# Mutating a minibinder against a YceI-like protein

The target was the lipid/polyisoprenoid-binding YceI-like domain-containing protein from a Chloroflexota bacterium.

Target sequence: MFAVSEGSEATFAVGEVLANISVPNYEAVMRTTGLTGEVRLDGGASLVTVDLHSMESDEPFRDRYVQNRMFPGQPSASVSFGDLTPLPDGFTNGDPVTTEANGTLRINDMDVPLTFTIEARDDGDIVYVVGRSTFTWDQIGEPVPTARVVVSVEDEVRVNVRLALRPK

Starting binder sequence: MRKKTSFEEEWEGFDPQSRRLKKLRSLFKSYASSSGGFDLDAFEDSEDLFDLFEDNEDFQDFYLRRYAKALERLERLER

All structures and outcomes here were computed predictions, without experimental confirmation.

## Round 1: Phe7Tyr

With Phe7Tyr in the binder, the target was predicted to be held far more weakly. Phe7, in helix 1, had nestled among the target's Pro96, Glu119, Ala120, Arg121, Tyr128 and Val130, whereas the variant could not be placed reliably. Tyrosine adds only a hydroxyl, so this pocket may have lacked the room or a hydrogen-bond partner for it.

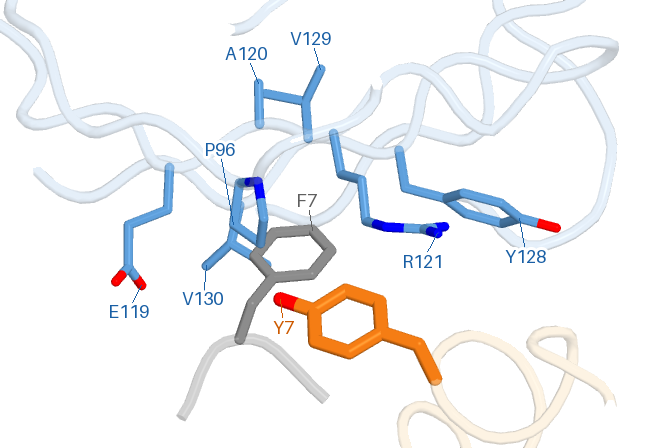
Phe7Tyr laid onto the earlier pose, with the old side chain gray, the new one orange and target residues, including Pro96, Tyr128 and Val130, blue. Throughout, dashed lines are the polar contacts of just the one model drawn; the text counts only contacts that most of the models share.

## Round 2: Arg25Pro

Given Arg25Pro, expected binding was greatly diminished. Arg25, in helix 1, had formed a salt bridge with target Asp63, hydrogen-bonded to the backbone of Ser57 and lain along Asp58, Glu59 and Pro60. Proline kept no lasting contact, and the binder shifted, losing bonds to target Arg31 and Arg162. Lacking a backbone NH, proline probably also disturbed the helix.

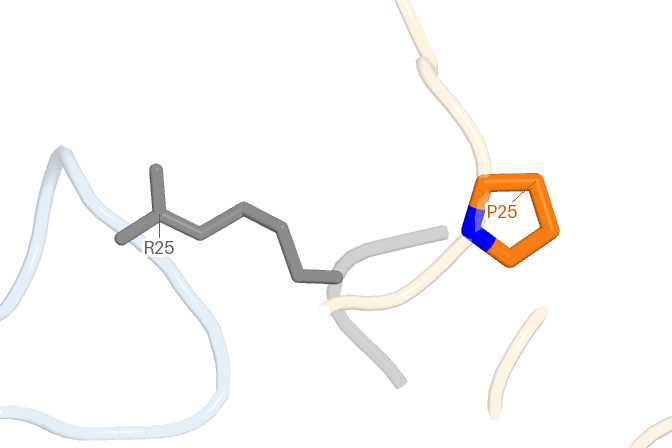
Arg25Pro, with the old binder laid onto the new pose and no target residue near enough to draw.

## Round 3: Glu54Asp

The binding outlook for Glu54Asp was strongly negative in the prediction. From helix 2, Glu54 had rested against target Phe61 and paired with Arg69. The variant had no dependable pose. Aspartate keeps the charge but is one methylene shorter, suggesting that reach mattered, although its lower helix propensity could have contributed.

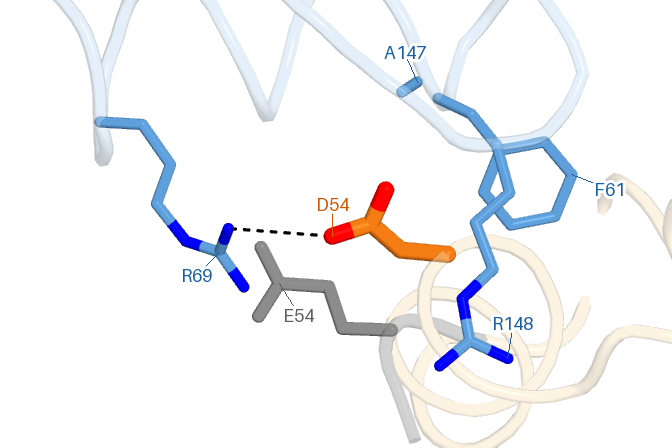
Glu54Asp with target Phe61, Arg69, Ala147 and Arg148.

## Round 4: Arg25Lys

In terms of predicted binding, Arg25Lys was an improvement over the running best, still the starting design. Lysine kept the salt bridge to target Asp63 and the contact with Asp58, while giving up Ser57, Glu59 and Pro60. Binder Leu21 also gained contact with target Asp58. Taken with the proline result, this suggested that the acidic patch favored a flexible positive side chain without needing arginine's broader tip. Lys25 was carried forward.

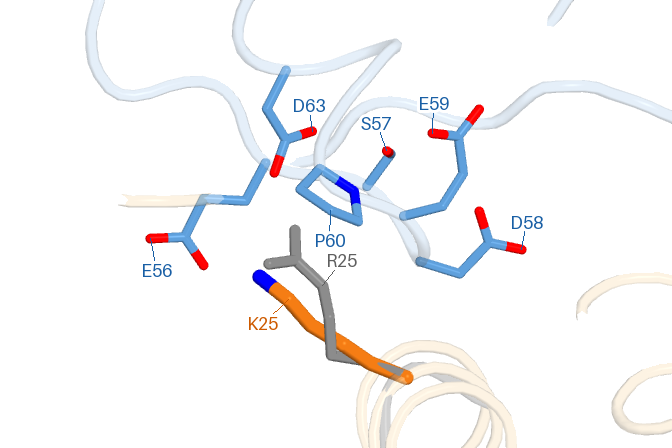
Arg25Lys beside target Glu56 through Pro60 and Asp63.

## Round 5: Phe50Leu

Were Phe50Leu adopted, the target was expected to be held more weakly, so it was dropped. In helix 2, leucine still touched target Phe61, Arg64 and Arg69 but no longer reached Tyr65. Farther away, binder Glu8 lost its salt bridge to target Arg121. The larger aromatic ring probably covered this helical patch of the target better.

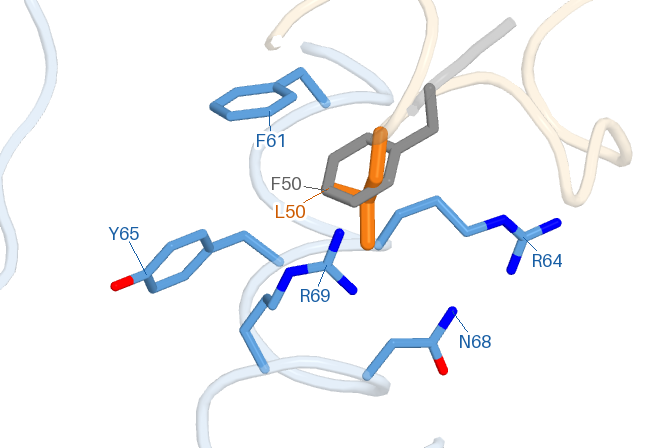
Phe50Leu with target Phe61, Arg64, Tyr65, Asn68 and Arg69.

## Round 6: Leu21Gln

Given Leu21Gln, modelled binding fell sharply. Leu21, in helix 1, had sat against target Val29, Arg31 and Asp58, and no trustworthy arrangement emerged for the variant. A polar amide is costly to shield from water, which may explain why leucine suited this spot better.

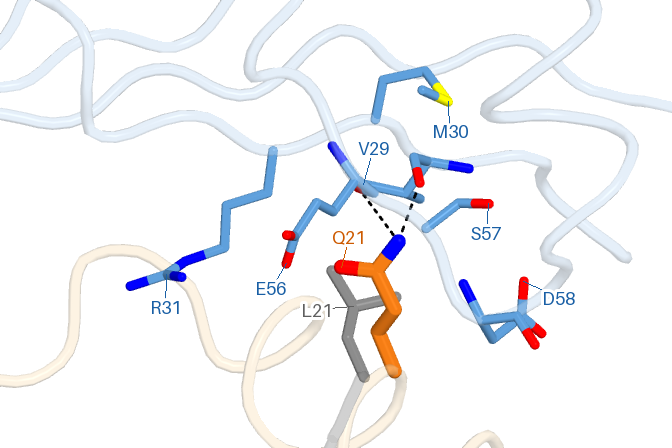
Leu21Gln with target residues including Val29, Arg31 and Asp58.

## Round 7: Tyr67Phe

For Tyr67Phe, the computed binding outlook was very poor. Tyr67, in helix 3, had contacted target Leu18, Tyr26, Asp58 and Glu59, hydrogen-bonding to Tyr26 and Asp58. Phenylalanine left the binder's placement uncertain. Since only the hydroxyl was removed, those hydrogen bonds were the likely loss.

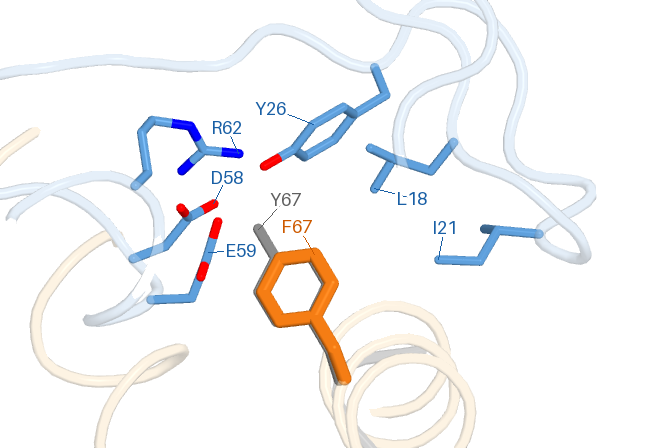
Tyr67Phe with target residues including Leu18, Tyr26, Asp58 and Glu59.

## Round 8: Phe53Met

In modelled binding, Phe53Met was a step forward from the running best. In helix 2, Phe53 had touched only target Phe61, while methionine reached Val149 too, perhaps because its flexible chain could fit between them. Elsewhere, binder Lys25 gained a salt bridge to target Glu56 and binder Lys29 met target Pro60, though binder Asp51 lost its pairing with target Arg69. The benefit may therefore have been spread across the interface. Met53 joined Lys25 in the running best.

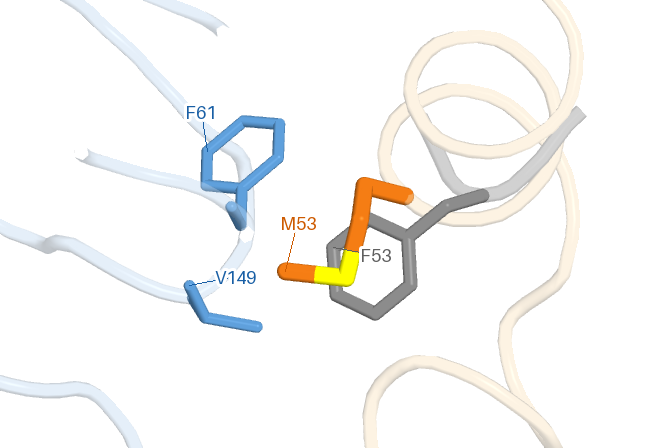
Phe53Met with target Phe61 and Val149, the old binder laid onto the new pose.

## Round 9: Gln17Leu

With Gln17Leu, the predicted hold on the target was much weaker. Gln17, in helix 1, had only grazed target Thr11, yet the variant found no convincing pose. The contacts did not explain so large an effect.

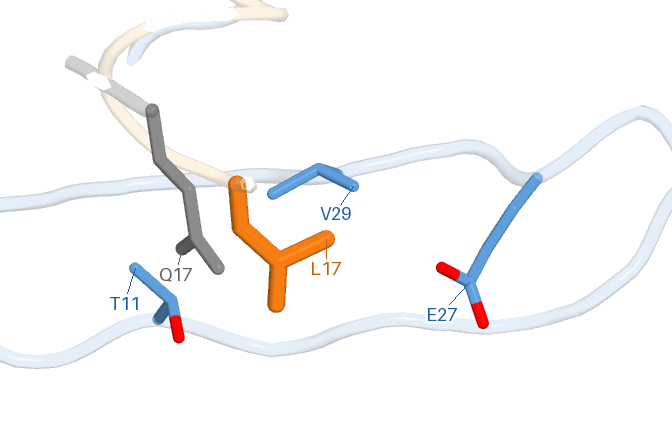
Gln17Leu with target Thr11, Glu27 and Val29.

## Round 10: Phe43Leu

Given Phe43Leu, binding was expected to diminish. Phe43, in the loop before helix 2, had made a backbone hydrogen bond to target Arg64, while leucine had no persistent contact. That arginine engaged binder Glu44 and Asp45 instead and left binder Ser46. Because leucine offers the same backbone atoms, the effect was probably indirect, through the loop's shape.

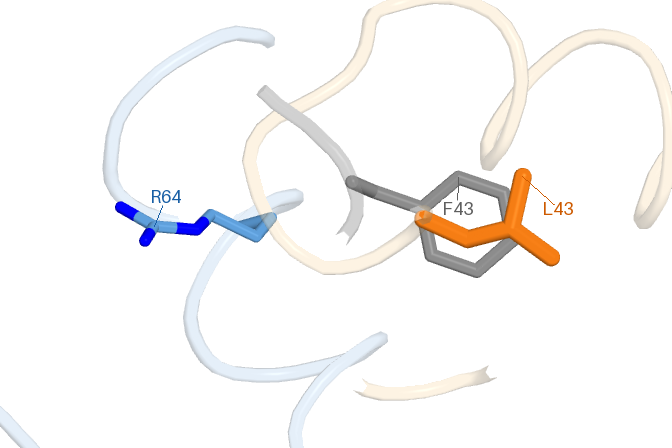
Phe43Leu beside target Arg64.

## Round 11: Leu21Gln

For Leu21Gln, now tried alongside Met53, the predicted binding outlook was negative. This time a pose emerged: glutamine lost target Val29, kept Arg31 and Asp58, touched Ser57 and hydrogen-bonded to the backbone of Glu56. Binder Ser18 also lost its hydrogen bond to target Arg31. The new polar contact apparently did not repay these losses, and leucine was preferred in both backgrounds.

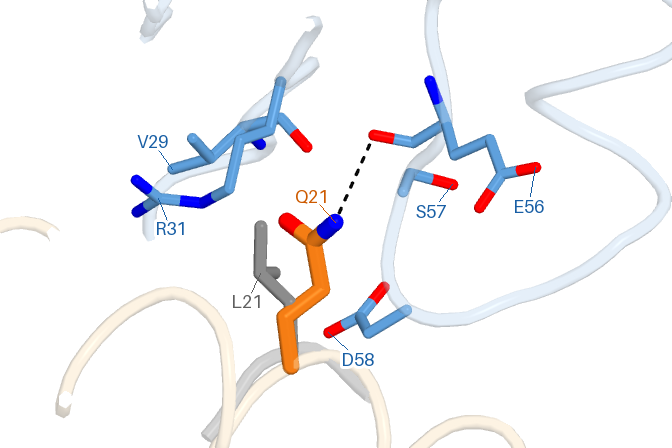
Leu21Gln with target Val29, Arg31, Glu56, Ser57 and Asp58.

## Round 12: Ala68Gly

In computed binding, Ala68Gly was a large step backward from the running best. The methyl of Ala68, in helix 3, had leaned on target Ile21, and the variant could not be positioned with confidence. Glycine removes that methyl and tends to loosen helices, and either effect could have been responsible.

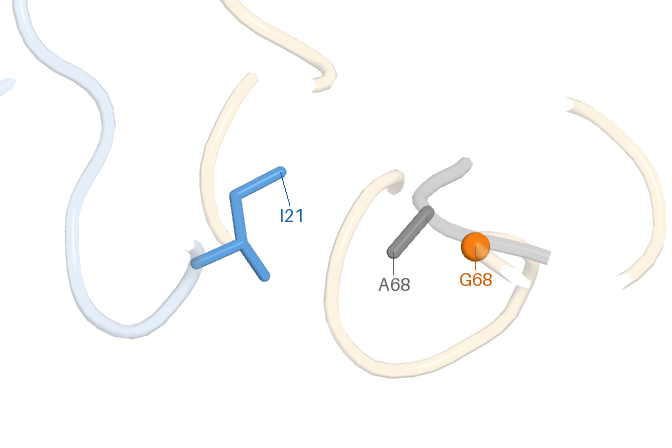
Ala68Gly laid onto the earlier pose, beside target Ile21.

## Round 13: Tyr67Phe

With Tyr67Phe repeated on the design carrying Met53, the target was again predicted to be held far more weakly. Tyr67 had still been hydrogen-bonding to target Tyr26 and Asp58, and once more no reliable pose survived its replacement. The repeat strengthened the case for the hydroxyl.

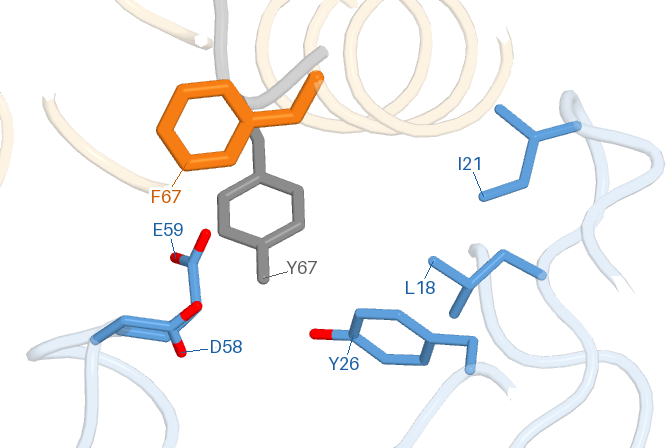
Tyr67Phe with target Leu18, Ile21, Tyr26, Asp58 and Glu59.

## Round 14: Glu47Leu

Given Glu47Leu, expected binding dropped steeply. In the running best, Glu47 of helix 2 formed a salt bridge with target Arg69. The variant's pose was unresolved, plausibly because an uncharged leucine could not complement this basic patch.

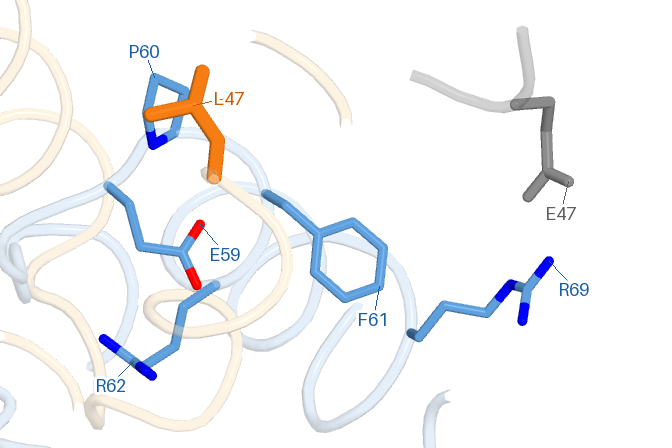
Glu47Leu laid onto the earlier pose, with target Glu59 through Arg62 and Arg69.

## Round 15: Leu49Phe

The modelled binding outlook for Leu49Phe was strongly unfavorable. Leu49, in helix 2, had been one of several binder side chains around target Phe61, and the variant yielded no credible complex. A bulkier, rigid ring may have overcrowded that cluster.

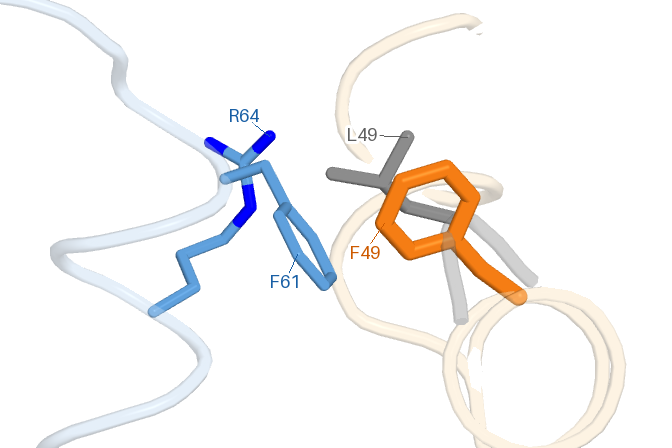
Leu49Phe with target Phe61 and Arg64.

## Round 16: Glu57Lys

In terms of predicted binding, Glu57Lys was a step backward from the running best. Glu57, in helix 3, had just brushed target Arg148, and lysine found no regular partner. Binder Lys29 also lost target Pro60, and binder Ser46 its hydrogen bond to target Arg64. Charges act at a distance, so reversing one near an arginine may have hurt despite the marginal contact.

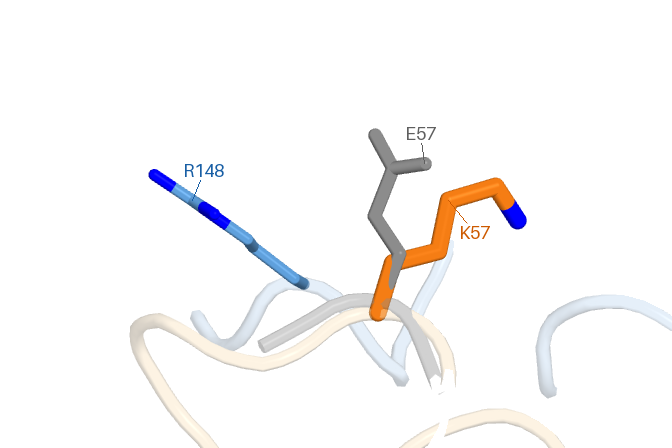
Glu57Lys beside target Arg148.

## Round 17: Met53Val

Were Met53Val adopted, the target was expected to be held much more loosely. Met53 had spanned target Phe61 and Val149, while valine left the binder without a well-defined pose. Short and branched near the backbone, valine probably lacked the reach of methionine or phenylalanine and suited helix 2 less well.

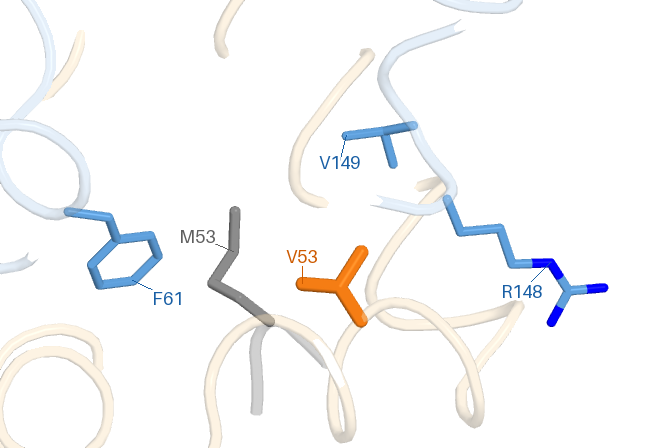
Met53Val with target Phe61, Arg148 and Val149.

## What the predictions favored

The best design carried Arg25Lys and Phe53Met and was predicted to bind far better than the start, with a confidently modelled interface.

Final binder sequence: MRKKTSFEEEWEGFDPQSRRLKKLKSLFKSYASSSGGFDLDAFEDSEDLFDLMEDNEDFQDFYLRRYAKALERLERLER

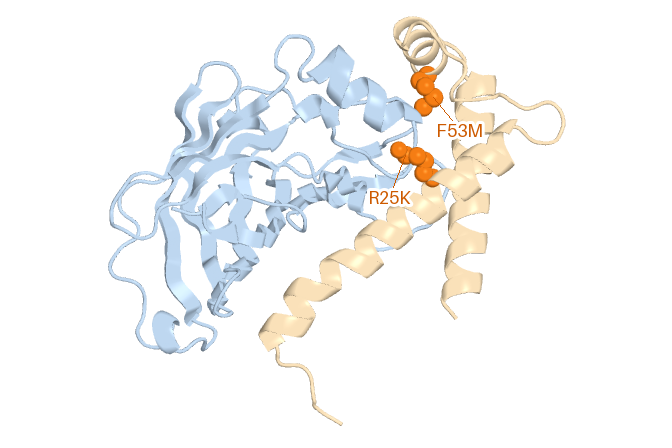
The final complex, with the target pale blue, the binder pale orange and the side chains from Arg25Lys and Phe53Met as orange spheres.

Along binder helix 1, the predictions favored nonpolar side chains against the target's strands: phenylalanine at 7 and leucine at 21. Binder Trp11 and Phe14 also made broad contacts there but were never varied. Lysine at 25 best suited the target's acidic Glu56, Asp58 and Asp63.

Around target Phe61, they favored a closely fitted hydrophobic group of binder Leu49, Phe50 and Met53, with Phe43 retained in the preceding loop. Glutamates at binder positions 47 and 54 complemented target Arg69. In helix 3, they favored the hydroxyl of Tyr67 facing target Tyr26 and Asp58, and alanine at 68 against target Ile21.

The predictions argued against added polarity at binder positions 7 and 21, proline or glycine at the helical sites tested, extra bulk at 49, shorter side chains at 50, 53 and 54, and removing or reversing negative charges near the target's arginines. Even the binder's lightly contacting Gln17 and Glu57 fared better than their replacements.